Editing an antibody Fv against a probable [Fe-S]-dependent transcriptional repressor

An arginine stands among the largely hydrophobic side chains of a helical surface on our target, a probable [Fe-S]-dependent transcriptional repressor. Every structure and binding outcome here comes from computation, not measurement.

Target sequence: MASLLQVRDALAICGSAQAQQLSRQLNAPLPLVQAMLDRLIALGKAECRVMDDGGCLSGACKHCPEGKACTTRVYRLKA

Starting Fv: VH: QVQLQQSGPELVRPGASVKMSCKASGYDFTKQFLHWVKQRPGQALEWIGMIFPQYSYTTLNQKFRGKATLNVDKSSNTAYMQLSSLTSEDSAVYYCARLETSRSYWGQGTTLTVSS VL: DIQMTQSPASLSASVGETVTITCRASENIGNVLTWYQQKQGKSPQLLVYNANNLAEGVPSRFSGSGSGTQFSLKINSLQPEDFGGYFCQHEDELNITFGGGTKLEVK

Co-folded model of the target and the binder:
Amino acid sequence: MASLLQVRDALAICGSAQAQQLSRQLNAPLPLVQAMLDRLIALGKAECRVMDDGGCLSGACKHCPEGKACTTRVYRLKA
Amino acid sequence: QVQLQQSGPELVRPGASVKMSCKASGYDFTKQFLHWVKQRPGQALEWIGMIFPQYSYTTLNQKFRGKATLNVDKSSNTAYMQLSSLTSEDSAVYYCARLETSRSYWGQGTTLTVSS
Amino acid sequence: DIQMTQSPASLSASVGETVTITCRASENIGNVLTWYQQKQGKSPQLLVYNANNLAEGVPSRFSGSGSGTQFSLKINSLQPEDFGGYFCQHEDELNITFGGGTKLEVK
Repeated sequence: MASLLQVRDALAICGSAQAQQLSRQLNAPLPLVQAMLDRLIALGKAECRVMDDGGCLSGACKHCPEGKACTTRVYRLKA
Repeated sequence: QVQLQQSGPELVRPGASVKMSCKASGYDFTKQFLHWVKQRPGQALEWIGMIFPQYSYTTLNQKFRGKATLNVDKSSNTAYMQLSSLTSEDSAVYYCARLETSRSYWGQGTTLTVSS
Repeated sequence: DIQMTQSPASLSASVGETVTITCRASENIGNVLTWYQQKQGKSPQLLVYNANNLAEGVPSRFSGSGSGTQFSLKINSLQPEDFGGYFCQHEDELNITFGGGTKLEVK
């Protein structure tokens, strides 16, 4: 069960995170977590940085199916 | 073009329930929050709540808990709001809306009149 | 809960005048403040977002200002189509809050 507060609090604990990480931590569907992150950004509470392929910091990035488009969005709370 | 088409006016008796609709077009209905807002004549708007249609995930203003119920029918791109235990305080225009930072899209409103 | 106090509740002015409407938040809301116009019998229309950004298609005679707890909507050189209702809005993680509204009437 995810809420805007729970997503905000999870980011505070993690420092920064991908939407997939928050989806797993909160046991919530990825599209819902993404929508909540988008609202936190609209509220001025969070920010997103787009990382090149190097933003996939796990070895899983070299296993991207179909060869590419590892565009990674990393979210954090604004100061 | 994003459009939100609401159901027609309702005239009901106190104590009854009513269900009104908001049909969305021009965007992926399942992937955007849809809001409901109340406006009594000559008064401020009040936020009722919002729904994320893909999962029927709802957030209600605490003032409307037990009063309003939000649902969707994804196959028809239609959102519904049911109001229960109607009183004269529920007489108002009700809007559905998409509220984004730099844009807003509003339905035309549904007028509810609760009269004995 | 954050409360939005809007003033004045009603305002009379003539075409060509400049008017200012204010909105006060009960706590610091940064710049997360939206202004709407609502003509009688019509749905609201967005004027200003994030305190001072004009929405697309809004005439430059409208401007918003403020941050923190004090916000203003200014309308320079009023036109006949500017008479109607105006209200502010704030959203946070819990809910959406609207100001009480201002009715701008022709004198």

H: and L: mark the binder's heavy and light chains, each numbered sequentially, and unprefixed residues belong to the target. That arginine is R39, and it forms a salt bridge with L:E91. The starting Fv is our first lead, and each design edits the current lead.

1. Does H:Y55F leave binding intact? Yes, the prediction is essentially untouched. This CDR-H2 tyrosine rests against P29, P31 and L32, where a target loop enters a helix, and phenylalanine keeps those contacts. The hydroxyl seems dispensable on so nonpolar a patch. The lead stays.

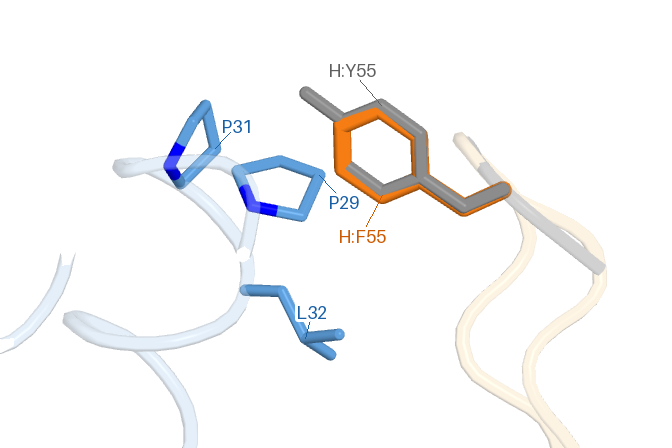
H:Y55F beside P29, P31 and L32, with the old side chain gray, the new one orange and target residues blue. Dashes in these pictures mark polar contacts in a single prediction; a bond that most other predictions lack is treated as absent in the text.

2. What is H:F52E + H:Y55E likely to do to binding? Likely diminish it. In CDR-H2, H:F52 covers L32 and A35 while H:Y55 covers the prolines and L32. With glutamates, no reliable pose emerges, plausibly because charges lose water here without gaining a partner. The lead stays.

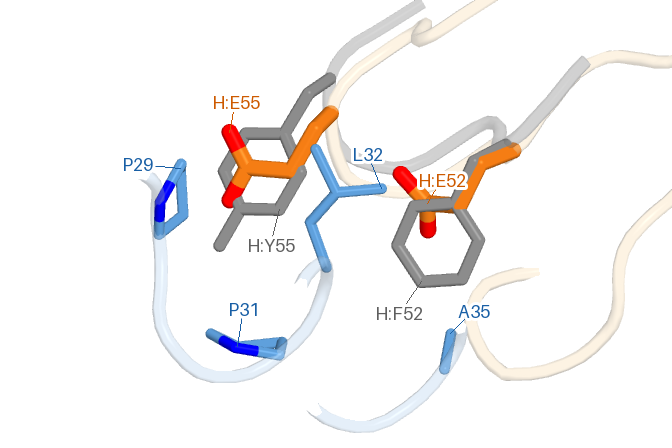
H:F52E + H:Y55E overlaid on the earlier pose, with P29, P31, L32 and A35.

3. What does H:L99W + L:V32F do to affinity? It is predicted to lower it. H:L99 in CDR-H3 grazes R39, and L:V32 in CDR-L1 sits against L43. Either larger side chain might crowd the interface, but the variant's placement is uncertain and we cannot separate them. Neither is kept.

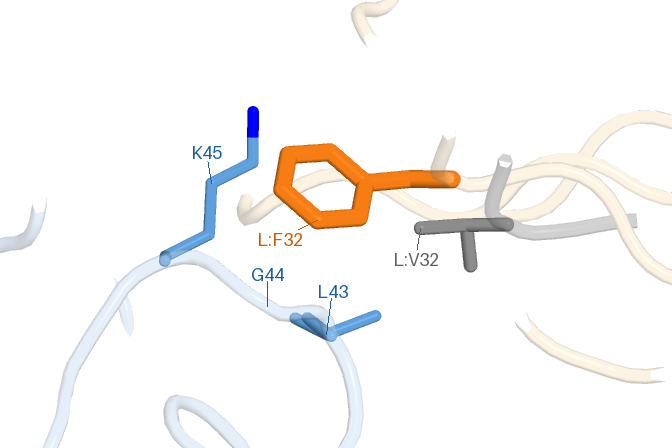
L:V32F with L43, G44 and K45.

4. If the L:D92S variant were built, would it beat the current lead? Probably not; it is predicted to fall short. This CDR-L3 aspartate only brushes L43, yet serine leaves the pose unsettled. The contacts do not explain why, though the aspartate might support its own loop. It stays.

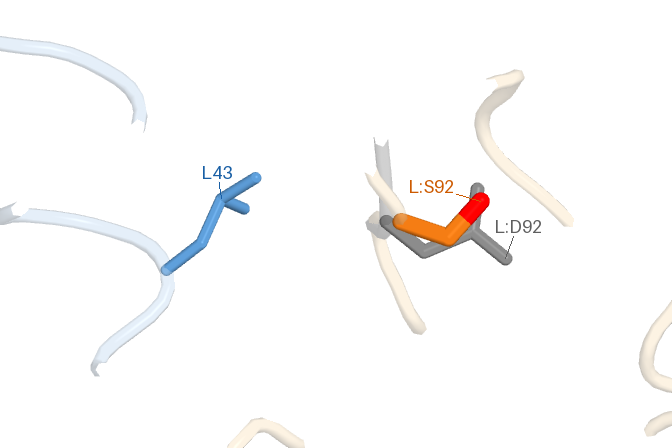
L:D92S beside L43.

5. Is H:Y55L + L:L94F expected to increase affinity? No, little change is expected. Leucine at H:55 keeps P29 and L32 but gives up P31, which H:Q54 now touches, and H:F33 gains M36. In CDR-L3, phenylalanine meets L5 as leucine did. Together these hydrophobic swaps appear tolerated, and the lead stands.

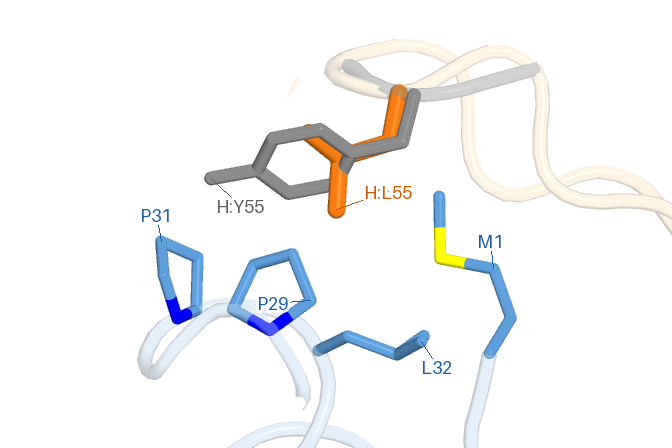
H:Y55L with M1, P29, P31 and L32.

6. Does binding survive H:Y55I + H:L99G intact? No, it is predicted to suffer, and no dependable pose remains. Isoleucine branches near the backbone and may fit the proline patch less well than tyrosine or leucine. Glycine removes the side chain near R39 and may loosen CDR-H3. Either could be responsible, and both are dropped.

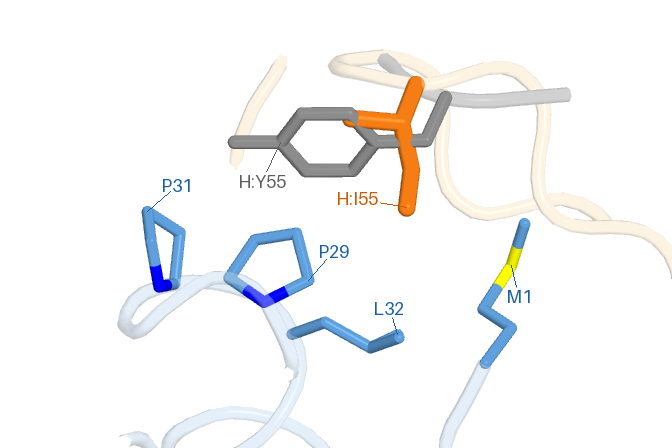
H:Y55I with M1, P29, P31 and L32.

7. What is H:T101E + L:E93D likely to do to binding? Likely weaken it. L:E93 in CDR-L3 lies along L4 and L5 and forms salt bridges with R8 and K45, which a shorter aspartate may struggle to reach. But CDR-H3 also gains a charge where H:T101 skims A42, and the uncertain pose cannot tell us which matters. The lead holds.

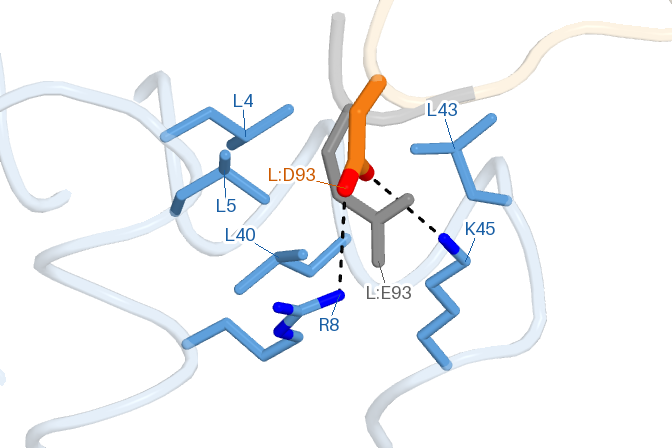
L:E93D among L4, L5, R8, L40, L43 and K45.

8. What does H:Y57R + L:D92G do to affinity? The model lowers it and finds no trustworthy pose. H:Y57 in CDR-H2 hydrogen-bonds to the A2 backbone and contacts A2, L32 and M36, a nonpolar setting that may disfavor arginine. However, replacing L:D92 has already proved costly on its own, so we cannot simply blame H:57. Both edits are discarded.

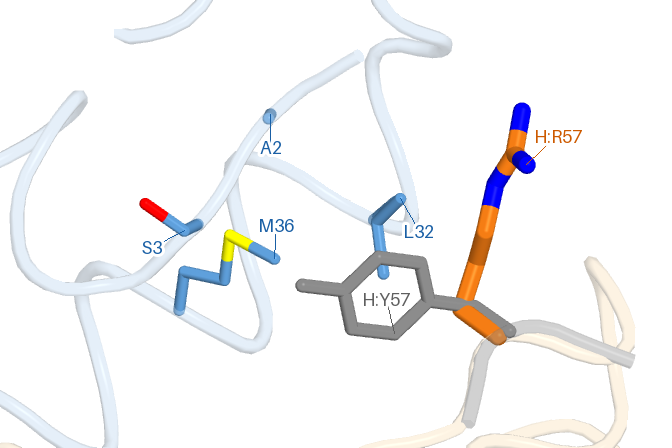
H:Y57R overlaid on the earlier pose, with A2, S3, L32 and M36.

9. Would a variant with H:F33E + H:L99G outdo the current lead? Probably not; weaker binding is predicted. H:F33 in CDR-H1 lies against A35 and R39. Glutamate might seem a good partner for the arginine, but it sacrifices the ring's packing, while glycine again strips the H:99 side chain. No convincing pose results, and the lead remains.

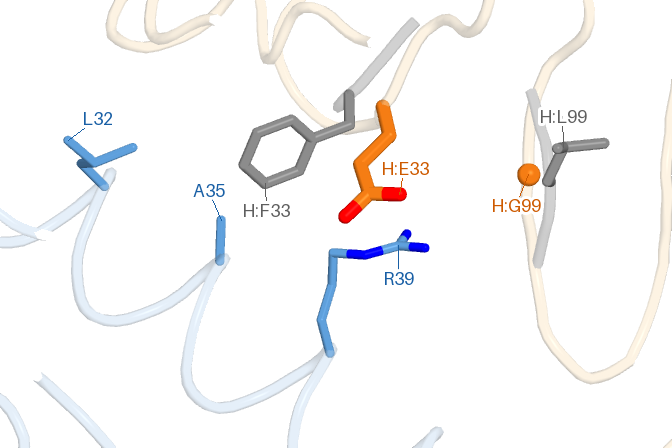
H:F33E + H:L99G overlaid on the earlier pose, with L32, A35 and R39.

10. Is H:T30I + H:F52Y expected to increase affinity? Yes, an increase is expected. H:30 in CDR-H1 has no lasting target contact as either residue, and tyrosine at H:52 covers L32 and A35 just as phenylalanine did. L:E93 even loses its packing against K45. The contacts neither explain the gain nor assign it to one edit. The pair becomes the current lead.

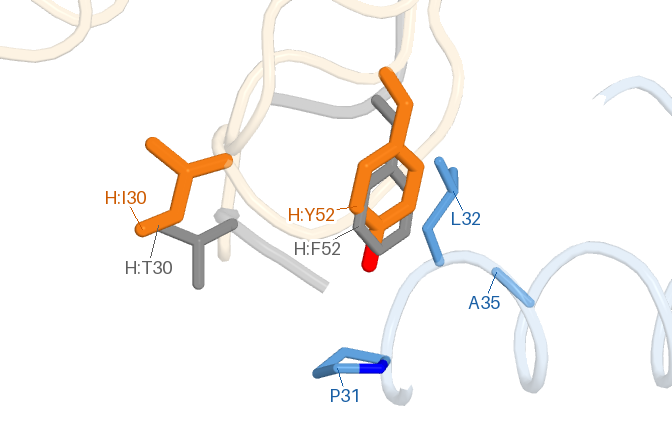
H:T30I + H:F52Y with P31, L32 and A35.

11. Does H:Y55W leave binding intact? No, it is predicted to impair it severely. In the current lead, the tyrosine lies on P29 and L32; with tryptophan, the binder cannot be placed with confidence. Since phenylalanine was tolerated, the double ring is probably too bulky or wrongly shaped. Tyrosine stays.

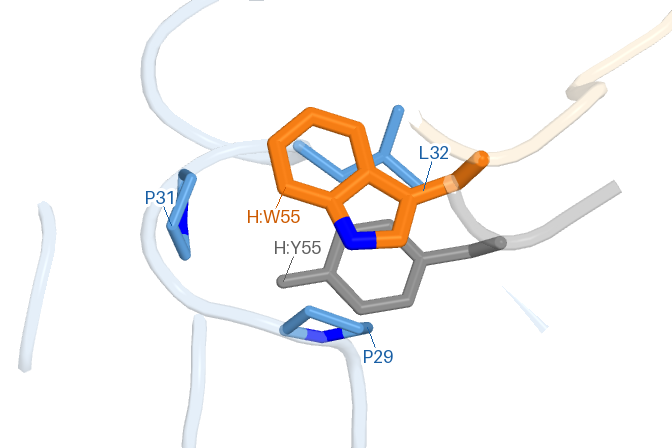
H:Y55W beside P29, P31 and L32.

12. What is H:Y52I likely to do to binding? Likely diminish it. Tyrosine sits snugly on L32 and A35, whereas isoleucine only grazes L32 and M36. Hydrophobicity alone seems insufficient, and a flat ring probably reaches better over the small alanine. The lead is unchanged.

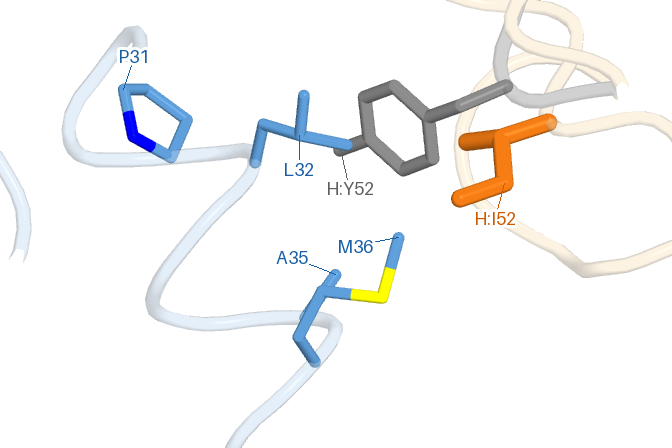
H:Y52I with P31, L32, A35 and M36.

13. What does H:Y57H do to affinity? It raises it, by prediction. In the current lead, H:Y57 retains only its L32 contact. Histidine keeps that and restores the hydrogen bond to the A2 backbone seen at the start. The smaller ring may position its polar group better near the target's N-terminus. This is the new lead.

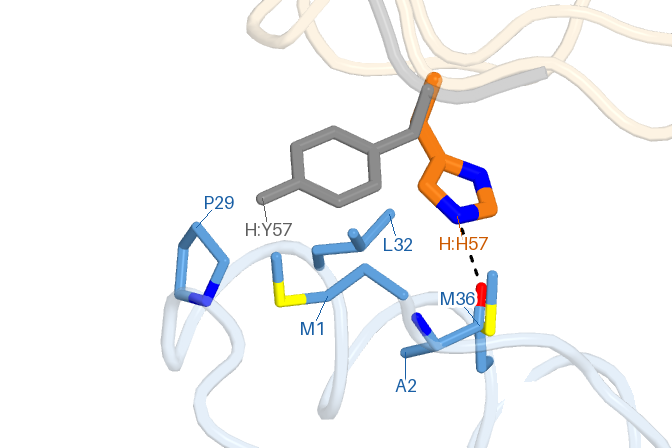
H:Y57H with M1, A2, P29, L32 and M36.

14. If H:Y55F were built into this lead, would it bind better? Probably not; the two are predicted to be even. Both rings cover P29, P31 and L32, so the hydroxyl still appears to add little despite the changes nearby. We keep the tyrosine.

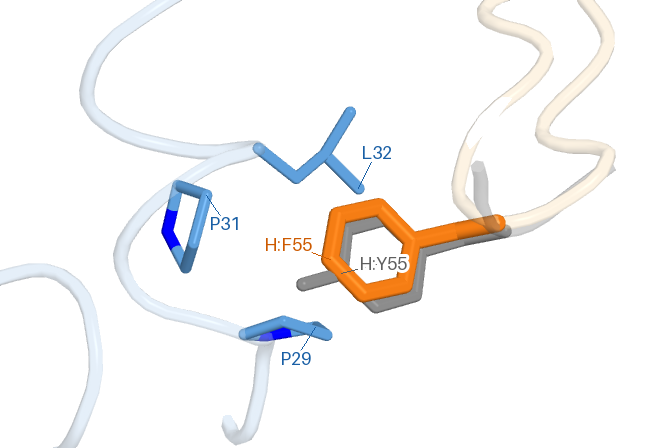
H:Y55F against P29, P31 and L32.

15. Is H:D28T + L:L94R expected to increase affinity? Yes, a gain is expected. H:28 in CDR-H1 makes no steady target contact before or after. Arginine at L:94 keeps leucine's contact with L5, presumably through its aliphatic stem, but brings positive charge close to R8. That would ordinarily repel, so the contacts leave the gain unexplained, and neither edit can claim it alone. Both enter the lead.

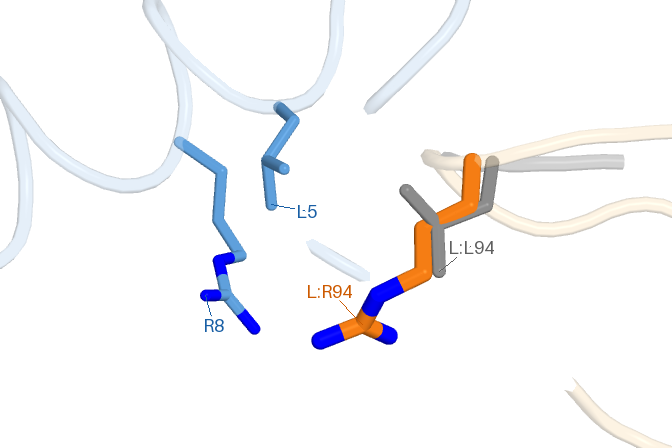
L:L94R beside L5 and R8.

16. Does H:Y55F + H:S104A leave binding intact? Yes, predicted binding barely moves. Phenylalanine again preserves the contacts with P29, P31 and L32, and H:104 in CDR-H3 has no persistent target contact as serine or alanine. Neither hydroxyl seems needed, and the lead stands.

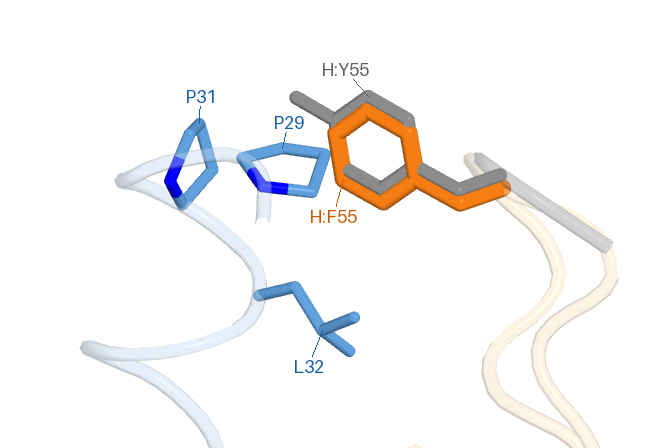
H:Y55F with P29, P31 and L32.

17. What is H:F33L + H:Y55K likely to do to binding? Likely diminish it greatly. In the lead, H:F33 contacts A35 and M36, and H:Y55 covers the proline patch. The variant docks differently, with leucine against R49, M51 and V74 and lysine just reaching Q18. Removing both rings and adding a charge probably undermines the original fit. Neither edit is kept.

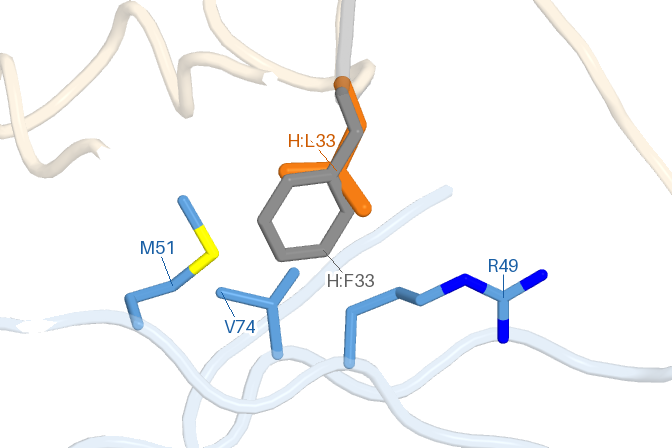
H:F33L with R49, M51 and V74, the old binder overlaid on the new pose.

The best design overall is number 15, carrying H:D28T + H:T30I + H:F52Y + H:Y57H + L:L94R. It is predicted to bind far better than the starting Fv, with a confidently modelled interface.

Final Fv: VH: QVQLQQSGPELVRPGASVKMSCKASGYTFIKQFLHWVKQRPGQALEWIGMIYPQYSHTTLNQKFRGKATLNVDKSSNTAYMQLSSLTSEDSAVYYCARLETSRSYWGQGTTLTVSS VL: DIQMTQSPASLSASVGETVTITCRASENIGNVLTWYQQKQGKSPQLLVYNANNLAEGVPSRFSGSGSGTQFSLKINSLQPEDFGGYFCQHEDERNITFGGGTKLEVK

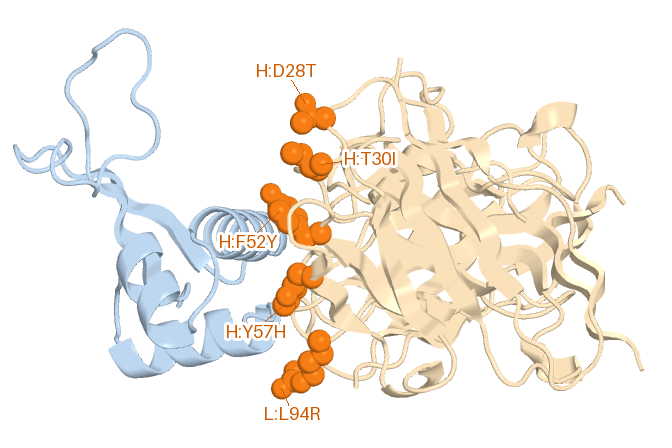
The final complex, with the target pale blue, the binder pale orange and side chains that differ from the start as orange spheres.

So what does this target want? The predictions favor rings along its hydrophobic helix: phenylalanine at H:33 on A35 and M36, tyrosine at H:52 on L32 and A35, and tyrosine or phenylalanine at H:55 on P29, P31 and L32. At H:57 they favor histidine, which hydrogen-bonds to the A2 backbone and touches M1, L32 and M36.

The target's positive charges have polar partners in the favored model. R39 forms a salt bridge with L:E91 and hydrogen bonds with H:H35 and the H:L99 backbone, while L:E93 pairs with R8 and K45. Around them, L:V32 meets L43, H:M50 meets L4, and L:R94 meets L5.

The predictions argue against tryptophan at H:55, isoleucine at H:52 and serine in place of L:D92. Less directly, because these edits came in pairs, they discourage charges along the hydrophobic patch, shortening L:E93, enlarging L:V32, and replacing H:F33 or H:L99.